# Mutational analysis of a minibinder against an Acetobacter protein

The target is an autotransporter-associated beta strand repeat-containing protein from Acetobacter orientalis, possibly a single domain of it.

Target sequence: AIFEGSAGRVEVQDTDASGAFSPVKVSGMQFANNDGQTYVVTGDDLYVTTATTTIRVGDGSSSGASITATLDTVLNDSTVAGGTALVKSDAGTLIITKDQTYTGATTLSGGTLQLGNGGTGGRISSSSAIHNNGALVVDHSDAVALTQGIDGTG

Starting binder sequence: DEDDKVYYEALLYKKDGIYYLKVFRVVEDEEGKEKENLFFEYKNKNKQVVKDAYEDIAFKEIGGIEKYEEYI

In silico complex, binder last:
Amino acid sequence: AIFEGSAGRVEVQDTDASGAFSPVKVSGMQFANNDGQTYVVTGDDLYVTTATTTIRVGDGSSSGASITATLDTVLNDSTVAGGTALVKSDAGTLIITKDQTYTGATTLSGGTLQLGNGGTGGRISSSSAIHNNGALVVDHSDAVALTQGIDGTG
Amino acid sequence: DEDDKVYYEALLYKKDGIYYLKVFRVVEDEEGKEKENLFFEYKNKNKQVVKDAYEDIAFKEIGGIEKYEEYI
Repeated sequence: AIFEGSAGRVEVQDTDASGAFSPVKVSGMQFANNDGQTYVVTGDDLYVTTATTTIRVGDGSSSGASITATLDTVLNDSTVAGGTALVKSDAGTLIITKDQTYTGATTLSGGTLQLGNGGTGGRISSSSAIHNNGALVVDHSDAVALTQGIDGTG
Repeated sequence: DEDDKVYYEALLYKKDGIYYLKVFRVVEDEEGKEKENLFFEYKNKNKQVVKDAYEDIAFKEIGGIEKYEEYI
């Protein structure tokens, strides 16, 4: 999915009008055109479809550093054998505000990944090793222990 | 040869009731020019939580902090 230009907030709904389960499936996301605006994705889970899920915040250039996207919902990897690994790329900032259940590693290949936004949500699994080639920010109101491996030597 | 030197600097300070740990990754070329980037930041209203985060990152990630400054 590509988010650009037209909306600051997207609410995910995993049920149809009759109440039947109708999951929203993604193989990745890009937040590419958010000049001075923030995107928020909230609501029901996003069901990932691949062993590696890439979230881009930007267009690959340094000008994307001003883009901020908040993931205020869960990347659900329950239908992917072995789970998914998250890759956050491009120069912008991804803020995670809901506790994540994905089981693979977290790779920050550029820009900023922010866990939390001053509240108590937005943790990633303690089993998710972090490969940090950008800036990792932890912003919780409660204590968050750093029990997973964190590296990033470029 | 060590044409580029990579090391980490850490800063702990308080602002507006919030404690900040910032860890910068510094790359110094053979001419002594430095490029630094924020590698890790941890902020919390509880000083000990932030100090615990410093111990975690220093122990788990890096072979040492070259320079650690604490402003309280």

All structures and effects described here are computed, not measured by experiment.

Trial 1. The E41K + E61G variant is predicted to bind the target far less tightly than the reference, initially the starting design. Glu41, in the binder's third strand, pairs through its backbone with target Leu136 and Val138 and rests against Val137, while Glu61, in the helix, only grazes target Ile150. The variant has no reliable bound model, so neither the charge reversal nor the flexible glycine can be singled out.

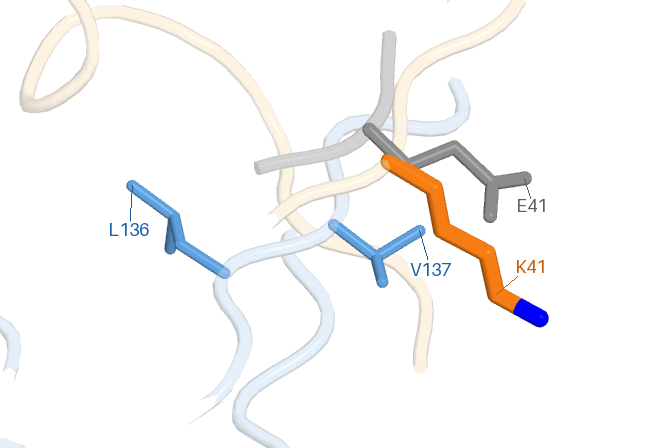
E41K laid onto the reference pose near target Leu136 and Val137, with the old side chain gray, the new one orange and target residues blue. Only one of the repeated predictions is pictured each time, with dashes for its possible hydrogen bonds; some don't hold up in repeat predictions, and the text doesn't count them.

Trial 2. With L38K + F39E, the predicted outcome is much looser binding than the reference. Binder Leu38 lies against target Ala135, and Phe39 packs against Asn132 while its backbone bonds to Asn132 and Leu136. No dependable pose emerges for the variant, plausibly because charged groups are costly to bury where these hydrophobic side chains sat.

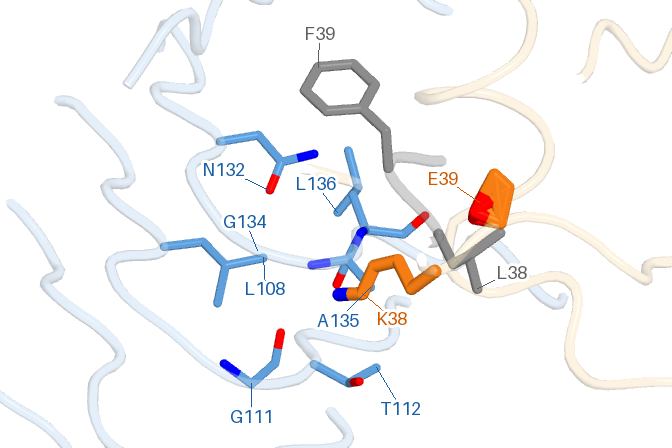
L38K + F39E laid onto the reference pose near target Asn132, Ala135 and Leu136.

Trial 3. Once K43S + N44Y is introduced, the design becomes a weaker binder in the model. Binder Lys43 pairs with the backbone of target Val138 and forms a salt bridge with Asp139; the short, neutral serine keeps neither. Tyr44 trades the hydrogen bonds of Asn44 to the target's His140 and Asp142 backbone for packing along Ser141 to Ala143 and a bond to the Ala143 backbone. These gains apparently fail to cover the losses.

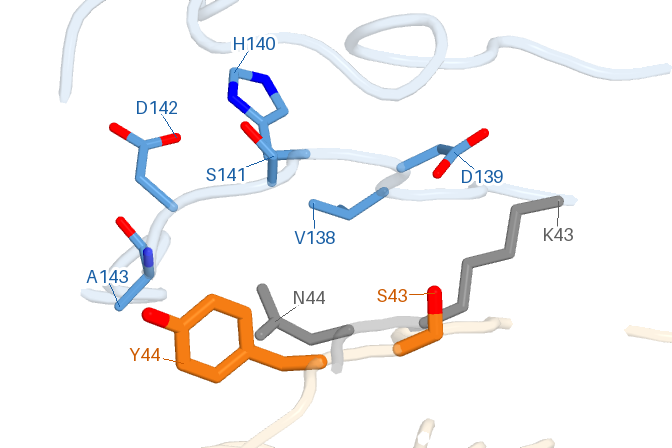
K43S + N44Y beside target residues Val138 to Ala143.

Trial 4. The Y42M + A53S variant is expected to bind less tightly than the reference. Binder Tyr42 covers target Val138 and Val144 and hydrogen-bonds to the Val144 backbone, a bond that a methionine side chain is poorly equipped to replace. Ala53, in the helix, only brushes target Leu146. The variant's pose is uncertain, so the lost tyrosine is just one possible cause.

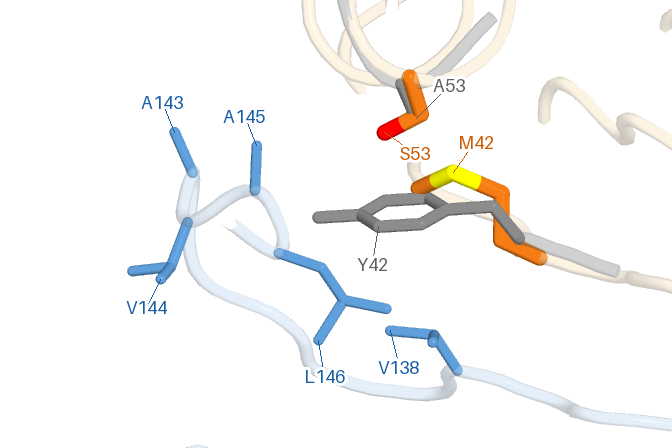
Y42M + A53S near target Val138, Val144 and Leu146.

Trial 5. For N44H + V49Y, the calculation points to looser binding than the reference. Binder His44 keeps a bond to the target's Asp142 backbone and packs against Ser141 and Asp142, but loses the bond to His140. In the helix, Tyr49 reaches target Asp142 as well as Ala143, which Val49 already touched. As in trial 3, a compact asparagine may suit this target loop better than a ring.

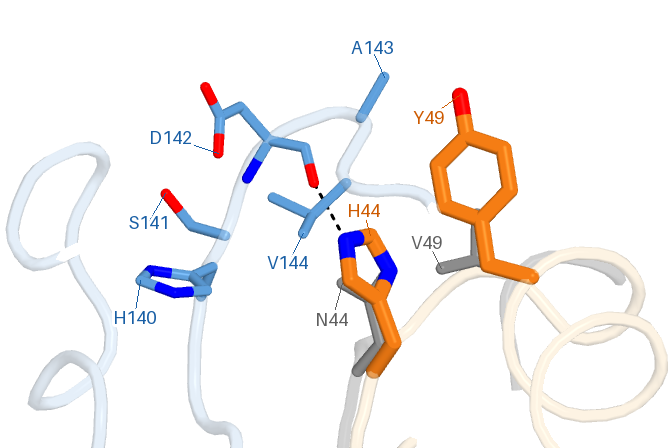
N44H + V49Y beside target residues His140 to Val144.

Trial 6. Once D3N + E61S is introduced, the design becomes a tighter binder by prediction. Binder position 3, in a loop, has no lasting target contact either way. Where Glu61 merely grazed target Ile150, Ser61 packs against it and hydrogen-bonds to its backbone. A small hydroxyl side chain probably lets the helix approach more closely, although E61S is not tested alone. Both mutations are carried forward in the new reference.

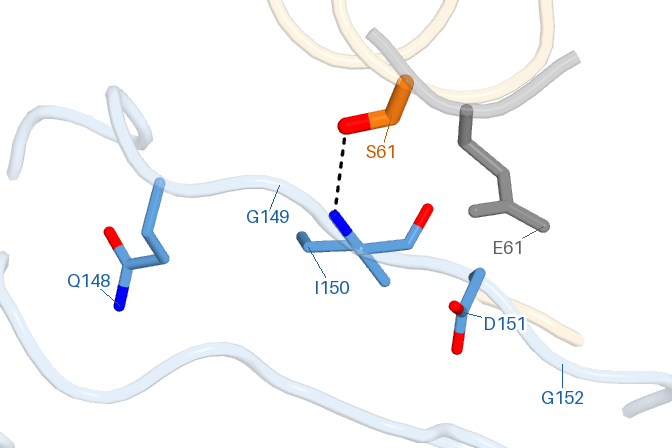
E61S beside target residues Gln148 to Asp151.

Trial 7. The E30K + D56T variant is predicted to bind less tightly than the reference. Binder position 30 lies in a loop and makes no steady target contact. Asp56, in the helix, packs against target Leu146 and in this reference also bonds to its backbone, whereas Thr56 hardly reaches it. Losing that contact with nothing in exchange may account for the decline.

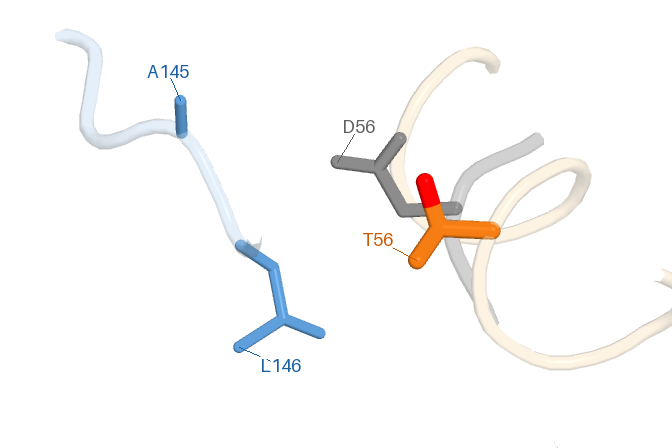
D56T near target Ala145 and Leu146.

Trial 8. With E41F + D56P, the computed outcome is much looser binding than the reference. Binder Phe41 preserves the strand pairing and the packing on target Val137. Pro56 gives up the bond to target Leu146, and elsewhere binder Arg25 loses its bond to the target's Thr153 backbone. Proline lacks the amide hydrogen that a helix needs, so distortion is plausible, though Phe41 may also contribute.

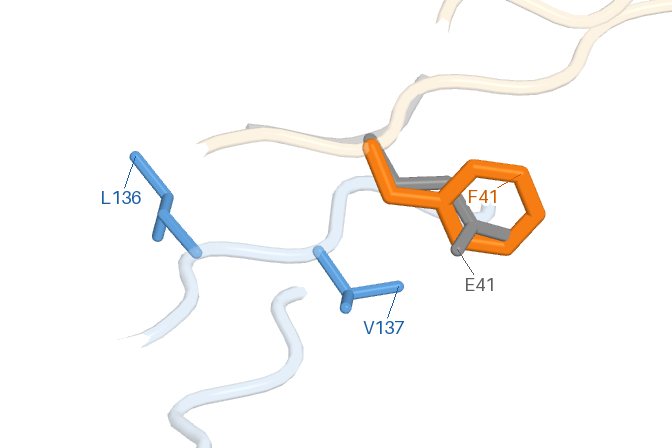
E41F near target Leu136 and Val137.

Trial 9. Once E30K + K33N is introduced, the design becomes neither a tighter nor a weaker binder in the model, and the reference stands. Neither the loop position 30 nor the strand position 33 of the binder engages the target, before or after. The apparent tolerance of E30K suggests that D56T caused the decline in trial 7.

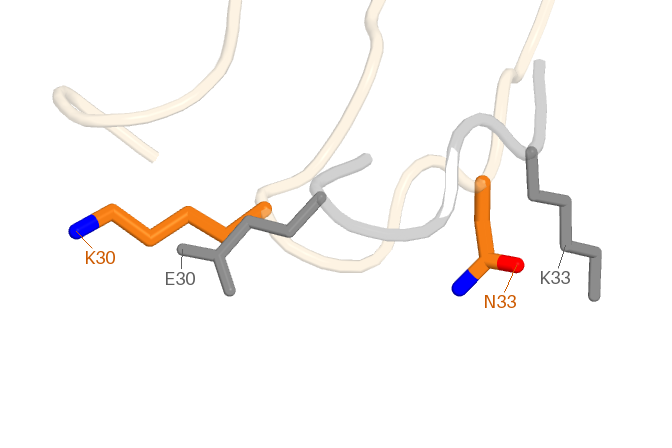
E30K + K33N, with no target residue close enough to be drawn.

Trial 10. The E41N + Y42T variant is expected to bind far less tightly than the reference. Binder Asn41 still pairs with the target strand but no longer packs on Val137. Thr42 contacts target Val138 and bonds to its backbone, yet misses Val144 and Leu146, which the tyrosine reached. Binder Val49 picks up target Val144, but Lys43 loses both its strand pairing and its salt bridge. Shortening these side chains seems to unsettle their neighbor too.

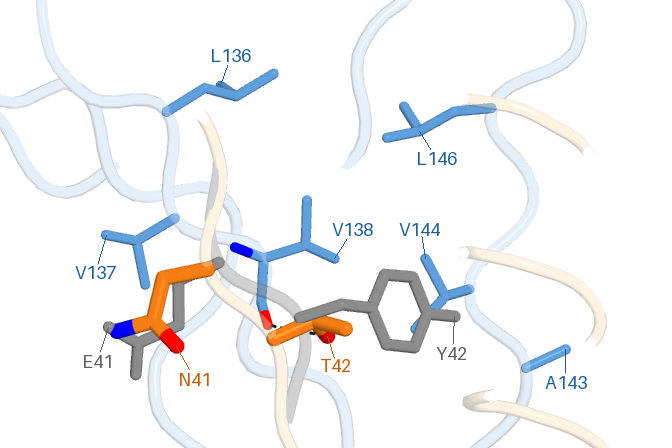
E41N + Y42T near target Val137, Val138, Val144 and Leu146.

Trial 11. For R25Q + F39Y, the prediction is looser binding than the reference. Gln25, in the binder's second strand, keeps the bond to the target's Thr153 backbone but loses the packing of Arg25 there. Tyr39 leaves target Ile150, which Phe39 touches, for Gly152 and Thr153, and bonds to the Gly152 backbone. Binder Tyr8 also gains a bond to target Thr153. The extra hydrogen bonds may be worth less than the packing surrendered.

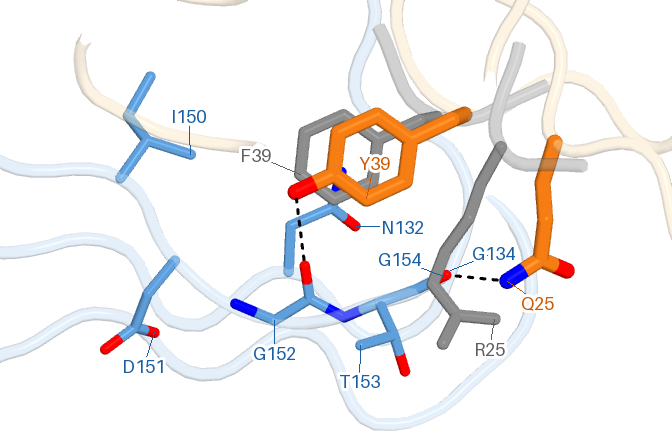
R25Q + F39Y near target Asn132, Ile150, Gly152 and Thr153.

Trial 12. Once F40H + D56E is introduced, the design becomes a far weaker binder by calculation, with no trustworthy pose. Binder Phe40 sits against target Leu136, Val138 and Leu146, a hydrophobic patch that should suit phenylalanine better than polar histidine. Lengthening binder Asp56 may also disturb its bond to target Leu146.

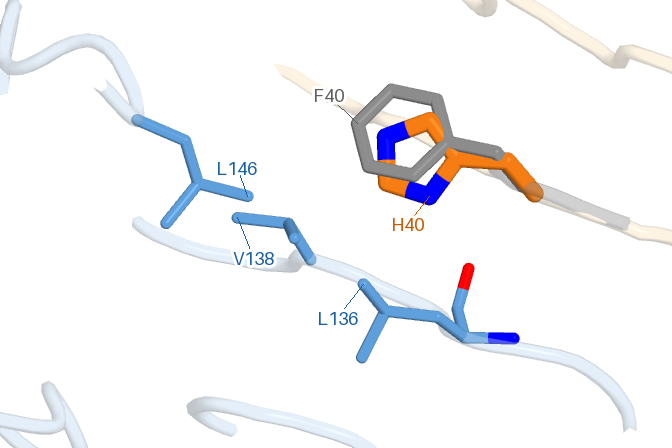
F40H near target Leu136, Val138 and Leu146.

Trial 13. The F39K + F40H variant is predicted to bind far less tightly than the reference. It removes both binder phenylalanines, one lying against target Asn132, Ile150 and Gly154 and the other on the hydrophobic patch. No convincing complex is obtained, consistent with trials 2 and 12, which also make these positions polar or charged.

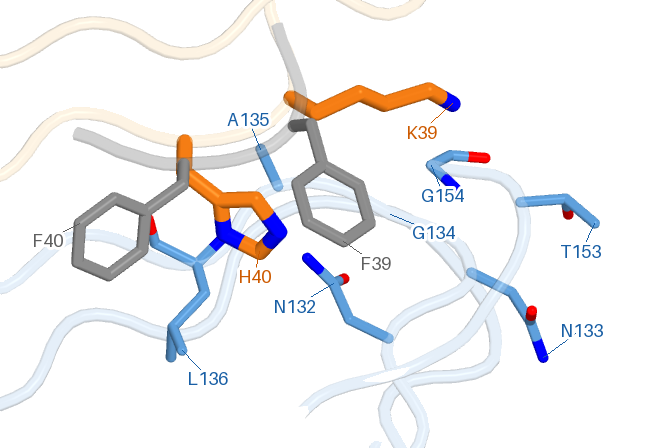
F39K + F40H laid onto the reference pose near target Asn132, Leu136 and Gly154.

Trial 14. With F39W + F40W, the modelled outcome is much looser binding than the reference. Binder Trp39 keeps its backbone bonds, adds a bond to the target's Asn132 backbone and loses touch with Gly154. Trp40 retains the hydrophobic patch and extends to target Ile150. These contacts do not explain so large a decline, though the bulkier rings may strain the fit.

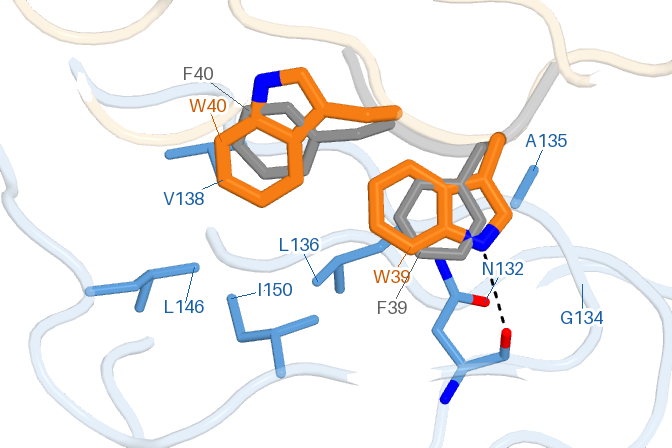
F39W + F40W near target Asn132, Leu136, Val138, Leu146 and Ile150.

Trial 15. Once L11F + D56E is introduced, the design becomes a weaker binder in the model. Position 11, in the binder's first strand, has no steady target contact with either side chain. Glu56 still packs against target Leu146 but loses the bond to its backbone, perhaps because the carboxylate sits one carbon farther out. The milder decline than in trial 12 suggests that F40H did much of the harm there.

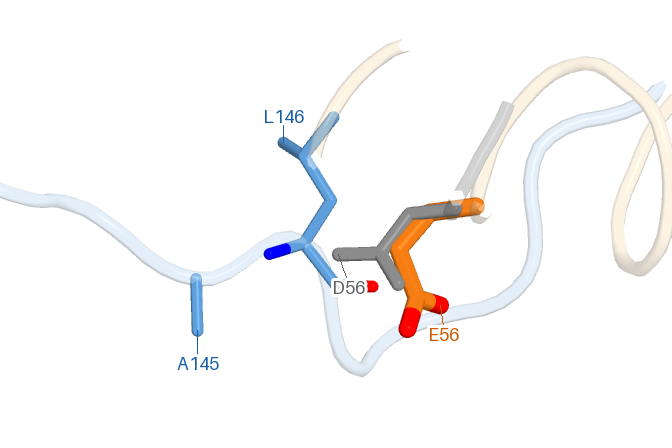
D56E near target Ala145 and Leu146.

Trial 16. The F39L + E41V variant is expected to bind far less tightly than the reference. Both binder positions pair with the target strand, and their original side chains pack against target residues including Asn132 and Val137. The variant cannot be placed with confidence. Leucine and valine are both nonpolar, so hydrophobicity alone appears insufficient, and shape or reach may matter.

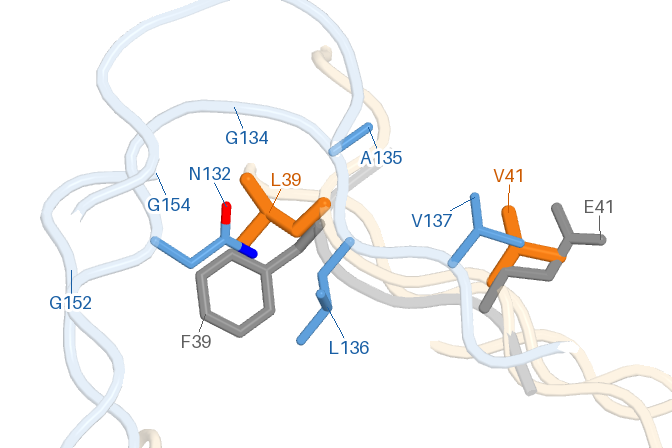
F39L + E41V near target Asn132, Leu136 and Val137.

Trial 17. For D56T + G63S, the calculation points to much tighter binding than the reference. Binder Thr56 loses the bond to target Leu146, as in trial 7, and only skims Ala145 to Thr147. Ser63, in a binder loop, makes no steady target contact. Yet the helix contacts shift: Lys60 gains target Thr147, Ser61 moves its hydrogen bond from the target's Ile150 backbone to that of Leu146, and Ile57 loses its packing on Ile150. Binder Phe39 also gains target Asp151. Since D56T fared poorly without it, Ser63 may stiffen the loop and help reseat the helix, alone or together with Thr56. Both mutations enter the reference.

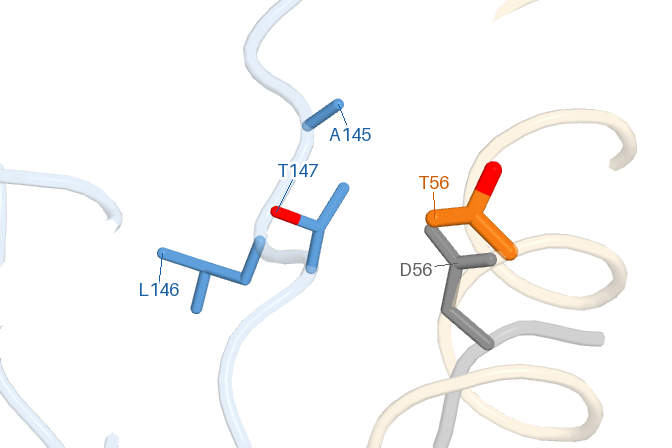
D56T near target Ala145, Leu146 and Thr147.

Trial 18. Once V6I + R25V is introduced, the design becomes a tighter binder by prediction. Ile6, in the binder's first strand, just reaches target Gly152 and Thr153, where Val6 made no steady contact. Val25 packs against target Thr153 in place of the hydrogen bond from Arg25, and binder Tyr8 gains a bond to the target's Gly152 backbone. Branched nonpolar side chains favor strands and may seat this target loop more snugly. Both mutations are carried forward.

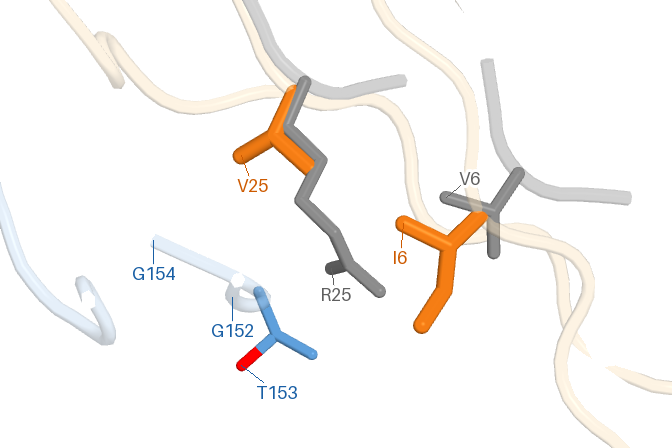
V6I + R25V near target Gly152, Thr153 and Gly154.

Trial 19. The F39Y + I57F variant is predicted to bind far less tightly than the reference. Binder Tyr39 adds bonds to the target's Asp151 and Gly152 backbone, and Phe40 gains target Ile150. However, helix residue Phe57 loses the light contact of Ile57 with target Leu146 and Ile150. The contacts of binder Val25 with target Thr153 and Lys60 with Thr147 also disappear, as does the bond from Ser61 to Leu146. Either mutation could be responsible, but as in trial 11, the tyrosine's new bonds bring no net gain.

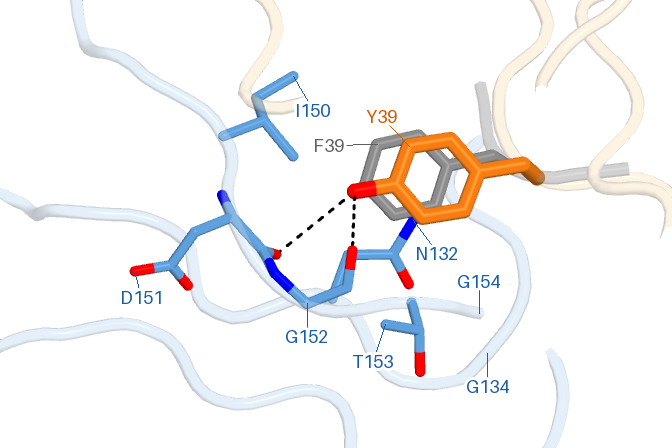
F39Y near target Asn132, Ile150, Asp151 and Gly152.

The best design overall is that of trial 18, carrying D3N + V6I + R25V + D56T + E61S + G63S. It is predicted to bind far more tightly than the starting design, with a confidently modelled interface.

Final binder sequence: DENDKIYYEALLYKKDGIYYLKVFVVVEDEEGKEKENLFFEYKNKNKQVVKDAYETIAFKSISGIEKYEEYI

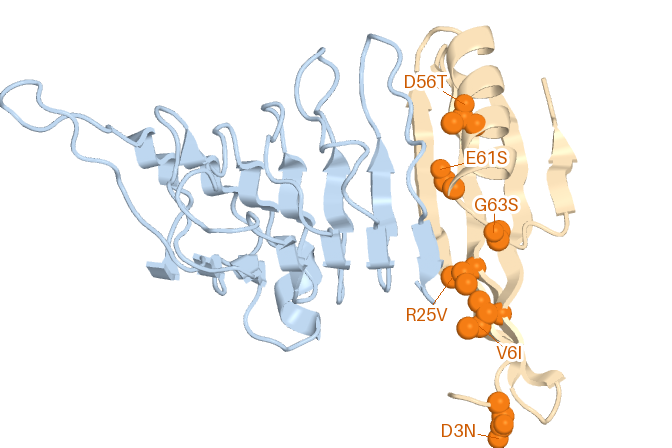
The final complex, with the target pale blue, the binder pale orange and side chains that differ from the start as orange spheres.

For this target, the predictions favor a binder strand, residues 38 to 44, paired with the target's Leu136 to Val138 backbone. They favor nonpolar Leu38 against target Ala135, Phe39 between Asn132 and the Ile150 to Gly154 stretch, and Phe40 on Leu136, Val138 and Leu146. Further along, binder Glu41 lies across target Val137, Tyr42 offers a ring and a hydroxyl to Val144, Lys43 supplies a positive charge for Asp139, and compact Asn44 bonds to the His140 and Asp142 backbone.

The predicted gains come from changes around this strand. On the binder's helix, the favored arrangement has Val49 on target Ala143, Thr56 and Lys60 against Thr147, and small, polar Ser61 bonding to the backbone of Leu146, Gln148 and Ile150. Thr56 is favored only in company with Ser63. Near target Gly152 and Thr153, the models prefer branched nonpolar residues at binder positions 6 and 25, with Tyr8 providing a hydrogen bond.

The predictions disfavor charged, polar or bulkier replacements for the binder's phenylalanines, shortened side chains at positions 41 to 43, rings at position 44, proline in the helix, and hydrogen bonds gained at the expense of packing. Because the mutations are tested in pairs, these preferences remain inferences about individual positions.